The target is a BACON domain-containing protein from a Bacteroidota bacterium, possibly a single domain of the full protein. The site is a set of strands and adjoining loops in its C-terminal half, and the binder is a 126-residue nanobody.

Target sequence: MLKQTFLLILVILSLSACEKNDDKHVKYLVTDSESGFNVTYRNSSGATVSEEITVASTEDEWTYTYKAEKGDIVYVSAIYKDINSKIKVAILINGKVYKQASSKYDTINFVTVSGTIAY

Starting nanobody: QVQLQESGGGLVQAGGSLRLSCAASGNISSIHAYGWYRQAPGKERELVASIFSTGFTSYADSVKGRFTISRDNAKNTVYLQMNSLKPEDTAVYYCAAYLLVPSDDPDDAFTGYYYWGQGTQVTVSS

Folding the sequences together gives this model.
């Protein structure tokens, strides 16, 4: 039973490693939120989904992580419920900040970060 | 290209009501959100209300419970219903639209643009 569980995990990891070593591990990150927000993002299946997020403190984080490929669209947008509050949104690829943005005084109460994976 | 035209401003007594309209034309299918901003003389422009393509709405604390943003998709028009007006609400009110369109930049999936109306004056007398 334990050996078969390890074999299943190894097969999953092997399938991920069967392609070239160009794996793109995407992480969406929402931080510094002073209020709840609605987050809309492109998920691992290529669909656009939305979630309602409650925030207990500004140290809370929201994350979503998946494996993507060259040419895939990455997209995350957060609408913060208190129009006067702050929020920060980032996309990381393979652990490095790819793009990030914060709420701005003269913008509508949302932050959007997007891109296409180039390599 | 998007054109925005505000209307409905004017002079009103404190405690009164006005409804502002913002008619959108042009490439309106890409509009992600509308915002109503205001700017009083000598002050920075501030966002007072927003409505998103999903129907989600937000308000500044100073107008919550008094102002309501809404949209009529058949007329491509966004409204700001302003009730219980105060002298502090005196400002030029601007409609803004934020568009998300596919980007020509290979590093970006979408590019965002703001479009602004010319503004409509609201004056609240005591």
């Amino acid at each position: 039973m334990l050996k078969q569980t390890f074999l299943l995990i190894l097969v999953i990891l092997s399938l991920s490693a069967c392609e070239k070593n160009d794996d793109k591990h995407v992480k969406y990150l929402v931080t510094d939120s002073e209020s709840g927000f609605n987050v809309t993002y492109r998920n691992s299946s290529g669909a656009t989904v939305s979630e309602e997020i409650t925030v207990a403190s500004t140290e809370d984080e929201w994350t979503y992580t998946y494996k993507a490929e060259k040419g895939d669209i990455v997209y995350v947008s957060a609408i913060y419920k208190d129009i006067n509050s702050k929020i920060k949104v980032a996309i990381l690829i393979n652990g490095k900040v790819y793009k990030q943005a914060s709420s701005k005084y003269d913008t509508i109460n949302f932050v959007t970060v997007s891109g296409t994976i180039a390599y | 290209q998007v054109q925005l035209q505000e209307s409905g401003g004017g002079l009103v007594q404190a405690g009164g009501s006005l409804r502002l309209s913002c008619a959108a034309s042009g490439n309106i299918s890409s509009i992600h959100a509308y915002g109503w901003y205001r700017q009083a003389p000598g002050k920075e422009r501030e966002l007072v209300a927003s409505i998103f393509s999903t129907g989600f709405t937000s308000y500044a604390d100073s107008v919550k419970g008094r102002f309501t943003i809404s949209r009529d998709n058949a007329k491509n028009t966004v409204y700001l219903q302003m009730n219980s007006l105060k002298p502090e609400d005196t400002a030029v009110y601007y409609c803004a639209a934020y568009l998300l369109v596919p980007s020509d930049d290979p590093d970006d999936a979408f590019t965002g643009y703001y479009y602004w109306g010319q503004g409509t004056q609201v004056t609240v007398s005591s």

Residues are numbered sequentially along each chain, not by an antibody scheme, and all mutations are in the binder. In the starting model, CDR1, CDR2 and the framework gather around target residues Thr107 to Phe110 and Ile79 to Ile83, while CDR3 also reaches target Tyr75, Lys99, Ser114 and Gly115. All structures and all effects on binding are computed predictions, not measurements. Each mutant is built on the running best, initially the starting nanobody.

Relative to the running best, Ser50Ile + Ser58Asn + Asp108Thr is predicted to make the interaction much weaker. In the starting design, the CDR2 serines hydrogen-bond to target Asn109, and Asp108 of CDR3 forms a salt bridge with target Lys99. The mutant cannot be placed reliably on the target. It removes the serine hydroxyls and the negative charge together, so the costliest loss cannot be identified.

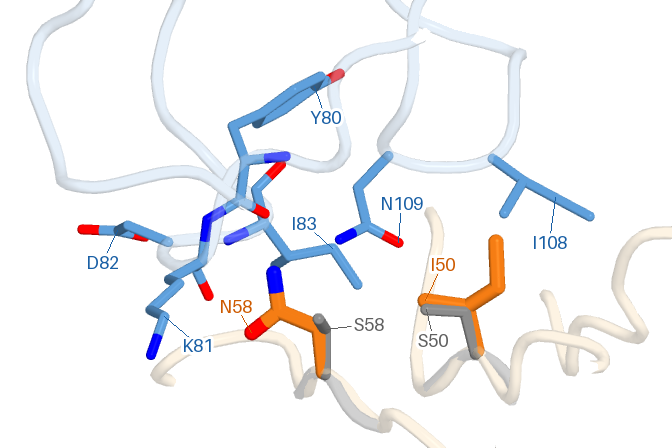
Ser50Ile and Ser58Asn laid onto the earlier pose near target Ile83, Ile108 and Asn109, with old side chains gray, new ones orange and target residues blue. Throughout, dashed lines are the polar contacts of just the one model drawn; the description keeps to bonds found in a majority of the models.

For Tyr98His + Ala109Pro + Gly112Leu, all in CDR3, predicted affinity improves. His98 keeps the tyrosine's contact with target Phe110 and adds target Ile108. Pro109 covers target Ser114 as well as the Gly115 that alanine reached, and Leu112 grazes target Phe110 and Thr112, where glycine made no consistent contact. Elsewhere, binder Asp61 gains a backbone hydrogen bond to target Asn84, and binder Asp107 loses one to target Tyr98. Broader packing and a loop stiffened by proline may both help, although no mutation is isolated. This mutant becomes the running best.

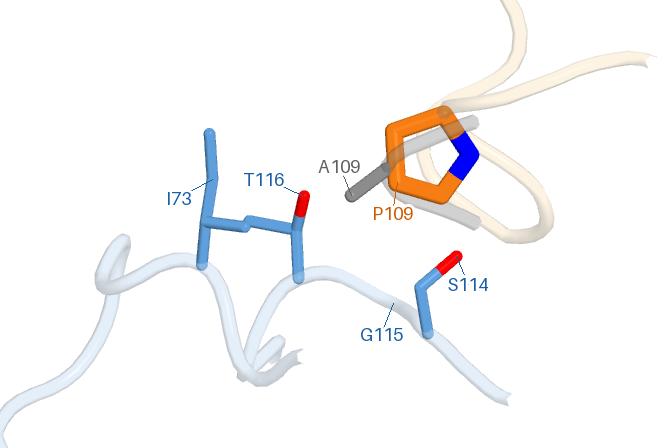
Ala109Pro beside target Ile73, Ser114, Gly115 and Thr116.

The modelled affinity conferred by His32Phe exceeds that of the running best. This CDR1 position lies against target Phe110 before and after, and a nonpolar ring probably suits that aromatic partner better than the polar imidazole does. Framework Glu44 also gains a hydrogen bond to target Tyr105, and binder Pro109 reaches target Ile73. Phe32 is carried forward.

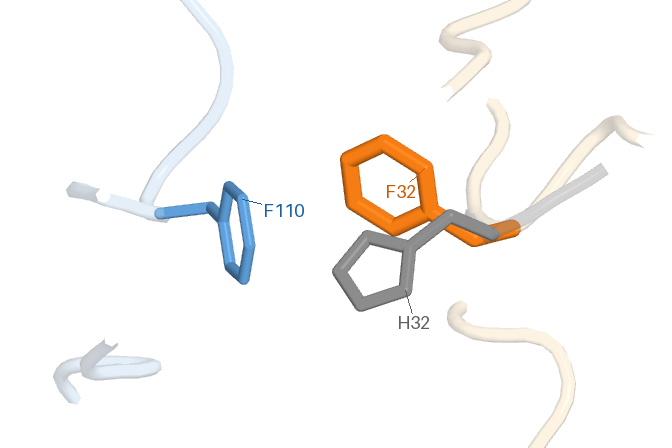
His32Phe beside target Phe110.

Compared with the running best, Leu100Trp + Pro109Thr + Phe110Asn is predicted to bind far more weakly. Within CDR3, Leu100 brushes target Phe110 and Thr112, Pro109 rests on target Ile73, Ser114 and Gly115, and binder Phe110 meets target Tyr75 and Ser114. No dependable pose emerges for the mutant. Lost aromatic packing, a looser loop or crowding by tryptophan could each contribute.

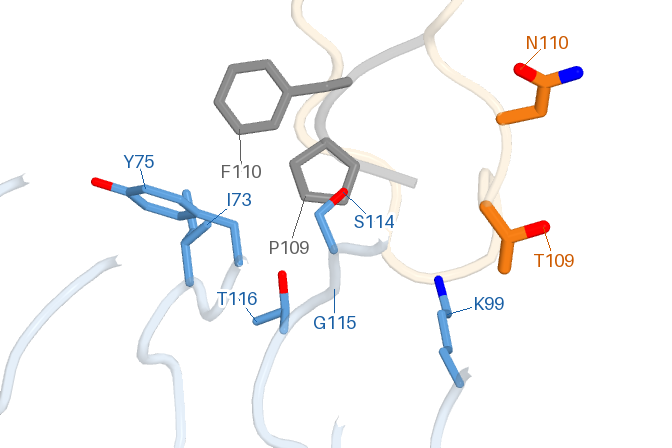
Pro109Thr and Phe110Asn laid onto the earlier pose near target Ile73, Tyr75, Ser114 and Gly115.

With Phe52Leu + Phe56Arg, computed affinity falls sharply. In CDR2, Phe52 spans target Ile79, Ile108, Asn109 and Phe110, while Phe56 lies on target Ile79 and Lys81. The mutant's position on the target is uncertain. Leucine offers less surface than phenylalanine, and arginine would bring positive charge close to a lysine, so either mutation could disrupt this largely nonpolar patch.

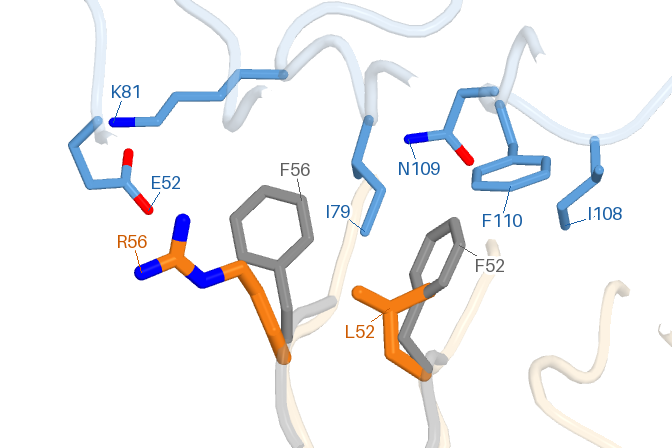
Phe52Leu and Phe56Arg laid onto the earlier pose near target Ile79, Lys81, Ile108 and Phe110.

The predicted affinity conferred by Tyr114Leu trails far behind that of the running best. The CDR3 tyrosine rests on target Thr107, whereas leucine contacts target Ile108 in a shifted pose. Binder Ala33 loses its contact with target Ile108, binder Tyr37 loses its hydrogen bond to that residue's backbone, and binder Phe56 now meets target Ser50 and Glu51. Position 114 appears to help set the nanobody's orientation, a role that a purely aliphatic side chain may fill poorly.

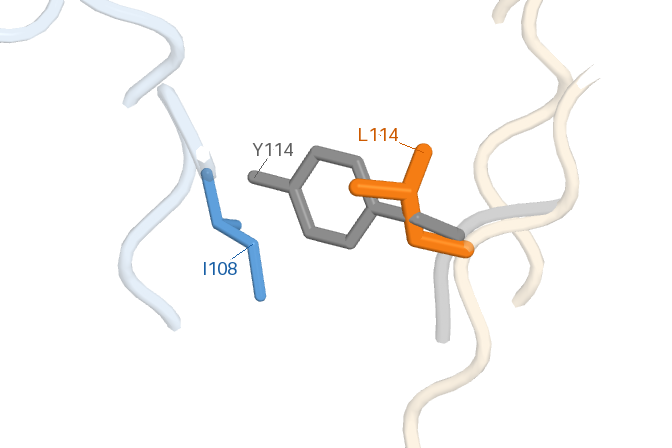
Tyr114Leu beside target Ile108, with the old binder laid onto the new pose.

Relative to the running best, Phe32Tyr is expected to make the interaction weaker. The ring still contacts target Phe110, but framework Tyr37 no longer lies against target Thr107, and framework Glu44 loses its hold on target Tyr105. The local contact does not explain these more distant losses. Since histidine and tyrosine both fare worse than phenylalanine, position 32 seems to prefer a ring without polar atoms.

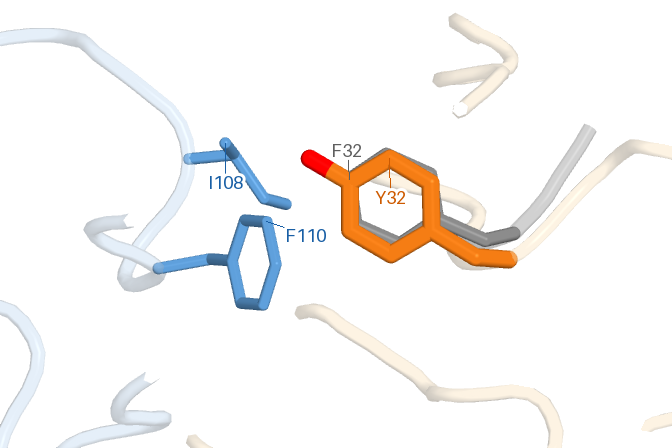
Phe32Tyr beside target Ile108 and Phe110.

For Gly35Gln + Ser50Thr + Pro109Ala, predicted affinity drops steeply. Gly35 of CDR1 sits at the edge of target Ile108, Ser50 hydrogen-bonds to target Asn109, and Pro109 covers target Ile73, Ser114 and Gly115. The mutant has no well-defined binding pose. The starting design accommodates Ala109, which points tentatively to the added bulk at positions 35 and 50.

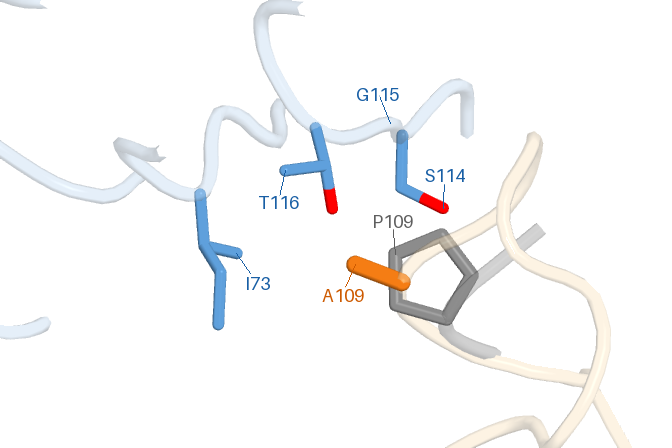
Pro109Ala beside target Ile73, Ser114, Gly115 and Thr116.

The computed affinity conferred by Phe110Tyr + Tyr114Glu surpasses that of the running best. Binder Tyr110 remains on target Tyr75 but gives up target Ser114, and Glu114 replaces packing against target Thr107 with a hydrogen bond to it. Binder Leu112 settles onto target Thr112, while binder Ser58 loses a hydrogen bond to the backbone of target Lys81. Set beside the leucine result, this suggests that position 114 benefits from a polar group, although Tyr110 may share the credit. Both mutations are carried forward.

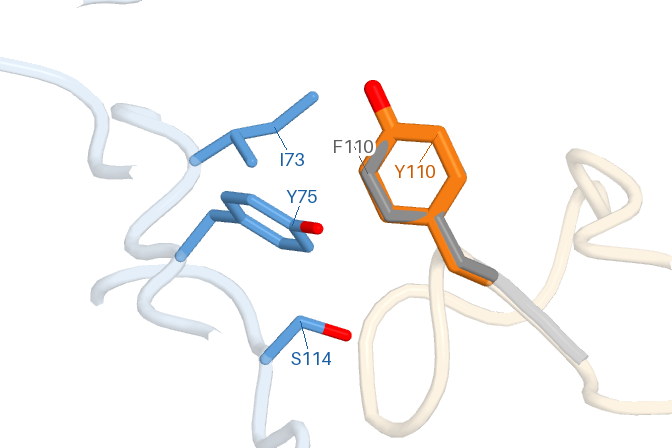
Phe110Tyr beside target Ile73, Tyr75 and Ser114.

Against the new running best, Gly35Tyr + Pro106His + Asp107Tyr is predicted to weaken the interaction greatly. Gly35 lightly touches target Ile108, and in CDR3 the backbones of Pro106 and Asp107 hydrogen-bond to target Thr116 and Lys99, respectively. The mutant is not docked with any certainty. Backbone bonds depend on loop shape, which these mutations may alter, and a tyrosine may not fit in place of Gly35.

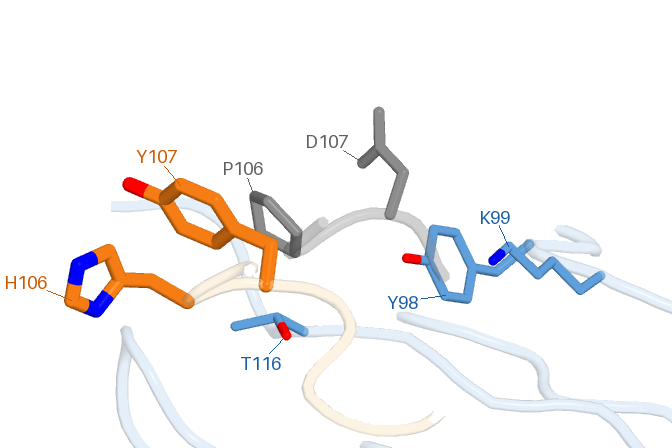
Pro106His and Asp107Tyr laid onto the earlier pose near target Tyr98, Lys99 and Thr116.

With Tyr34Leu + His98Ile + Leu100Tyr, modelled affinity is much lower. CDR1 position 34 only skims target Ile108 with either side chain. Ile98 keeps the histidine's contact with target Ile108 and adds target Phe110. Tyr100 leaves target Tyr75, where leucine sits in the running best, for target Phe110 and Thr112, hydrogen-bonding to the latter. Binder Leu112 loses its contact with that threonine, so the new interactions may come at the expense of the existing CDR3 arrangement.

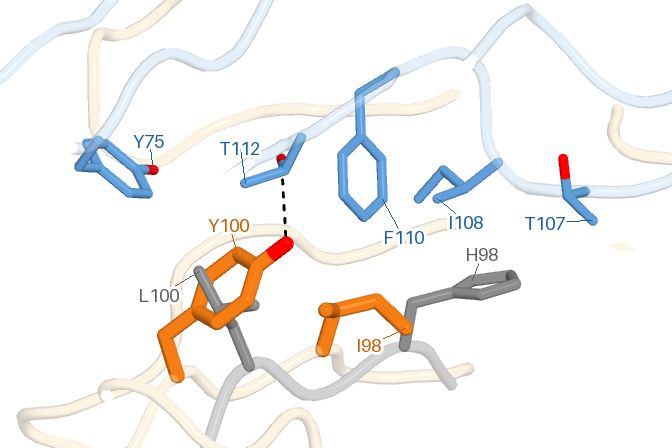
His98Ile and Leu100Tyr beside target Tyr75, Ile108, Phe110 and Thr112.

The predicted affinity conferred by His98Val alone falls far short of that of the running best. Like isoleucine, valine touches target Phe110 as well as Ile108. Binder Tyr37 and Leu47 gain contacts with target Asp106, but binder Leu112 loses target Thr112 and binder Glu114 loses its hydrogen bond to target Thr107. A flat ring at position 98 may support the neighboring CDR3 residues in a way that β-branched side chains do not.

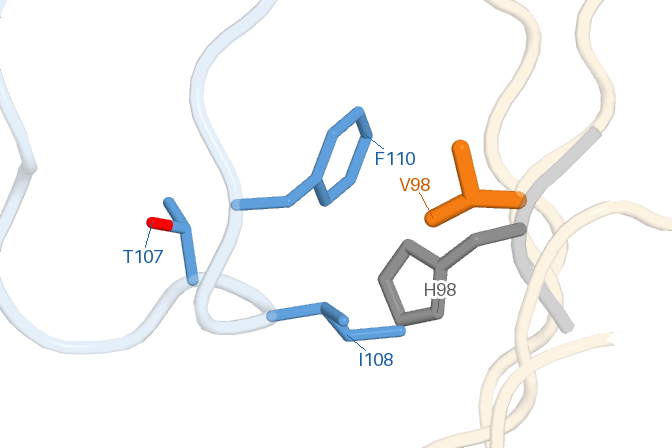
His98Val beside target Thr107, Ile108 and Phe110.

Relative to the running best, Phe56Asp is predicted to make the interaction much weaker. The phenylalanine lies across target Ile79 and Lys81, and no reliable complex is obtained with aspartate. Although an acid could in principle pair with the lysine, the result suggests that this position needs nonpolar contact with the isoleucine and the lysine's hydrocarbon stem. The earlier arginine mutant is consistent with that reading.

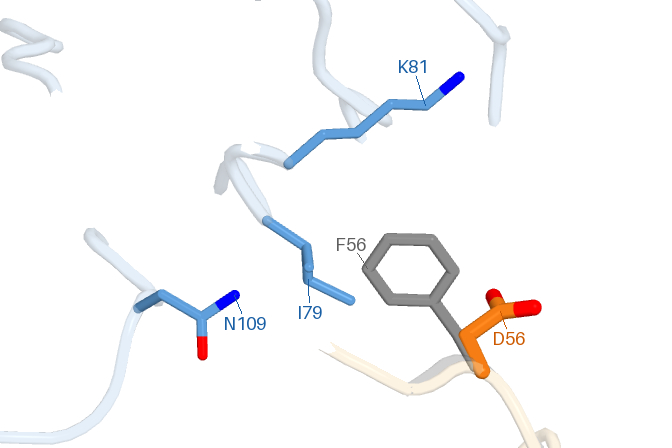
Phe56Asp laid onto the earlier pose near target Ile79, Lys81 and Asn109.

For Ser50Tyr + Phe56Tyr + Asp107Asn, expected affinity declines sharply. Ser50 fits against target Ile108 while hydrogen-bonding to target Asn109, Phe56 covers target Ile79 and Lys81, and the Asp107 backbone bonds to target Lys99. The mutant's placement is unresolved. The mutations at 56 and 107 are conservative, making a large ring at position 50 the likeliest cause, though it is not tested alone.

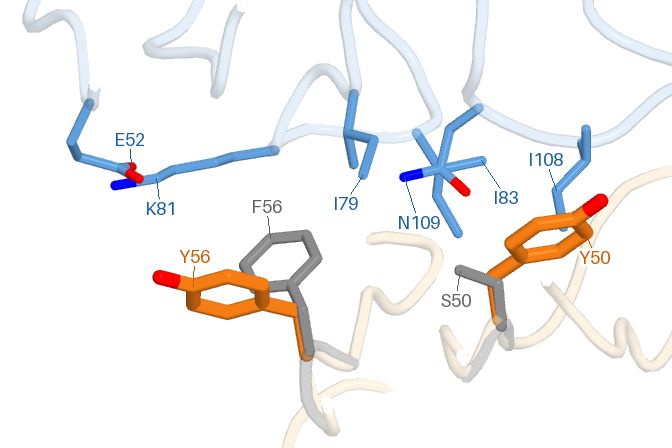
Ser50Tyr and Phe56Tyr laid onto the earlier pose near target Ile79, Lys81, Ile108 and Asn109.

The computed affinity conferred by Ser50Asp lies far below that of the running best. Serine nestles between target Ile108 and Asn109, whereas aspartate yields no trustworthy pose. Burying a charge beside the isoleucine is probably costly. Every replacement tried here is also larger than serine and belongs to a much poorer mutant, which suggests limited room, although only aspartate is tested alone.

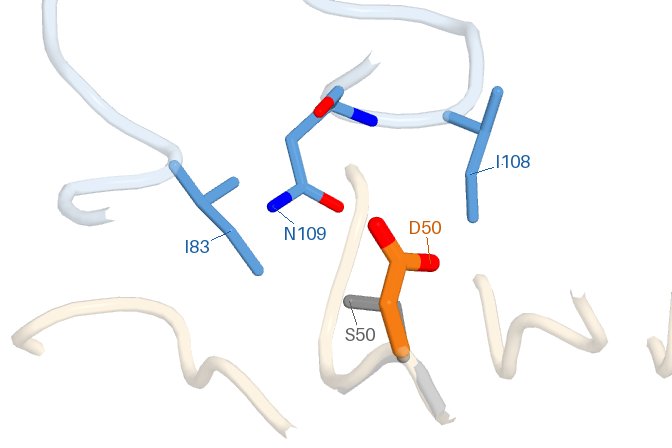
Ser50Asp laid onto the earlier pose near target Ile83, Ile108 and Asn109.

Compared with the running best, Ser58Phe + Tyr110Ile is predicted to bind much more weakly. Phe58 lies against target Lys81 and Asn109, giving up the serine's contact with target Ile83 and its hydrogen bond to Asn109. Ile110 stays on target Tyr75 and adds packing and a backbone hydrogen bond with target Ser114, while binder Leu112 loses target Thr112. The missing serine bond or the missing ring at 110 could be responsible.

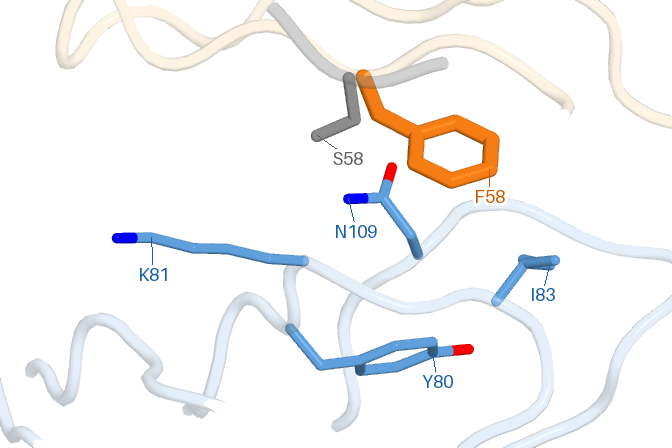
Ser58Phe beside target Tyr80, Lys81, Ile83 and Asn109.

The best design overall carries His32Phe + Tyr98His + Ala109Pro + Phe110Tyr + Gly112Leu + Tyr114Glu. It is predicted to bind far more strongly than the starting nanobody, and its interface is modelled with confidence.

Final sequence: QVQLQESGGGLVQAGGSLRLSCAASGNISSIFAYGWYRQAPGKERELVASIFSTGFTSYADSVKGRFTISRDNAKNTVYLQMNSLKPEDTAVYYCAAHLLVPSDDPDDPYTLYEYWGQGTQVTVSS

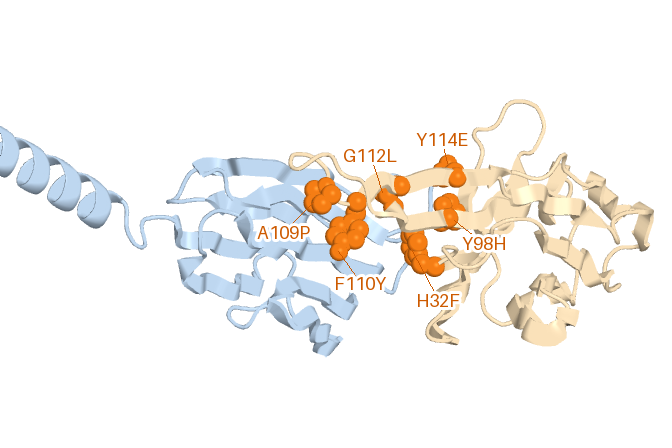
The whole final complex, with the target pale blue, the binder pale orange and side chains that differ from the start as orange spheres.

The predictions favor a binder that encloses target Thr107 to Phe110, with nonpolar rings on the hydrophobic residues and hydrogen-bonding groups at the polar ones. Binder Phe32 and Phe52 cover target Phe110, Phe52 and Phe56 cover target Ile79, and the small Ser50 and Ser58 bond to target Asn109. Framework Tyr37, Glu44 and Leu47 stay in place around the target loop from Tyr105 to Asn109. In CDR3, the favored design has histidine at 98 against target Ile108, proline at 109 over target Ser114 and Gly115, an aromatic ring at 110 on target Tyr75, leucine at 112 on target Thr112 and glutamate at 114 bonded to target Thr107, although these features arrive in combinations.

Single mutations argue against polar rings at binder position 32, aspartate at 50 or 56, valine at 98 and leucine at 114. Less directly, the predictions disfavor bulk at 35, 50 and 58 and changes to binder Pro106 and Asp107. New contacts do not by themselves raise predicted affinity, and several mutants that gain them while losing established ones fare much worse.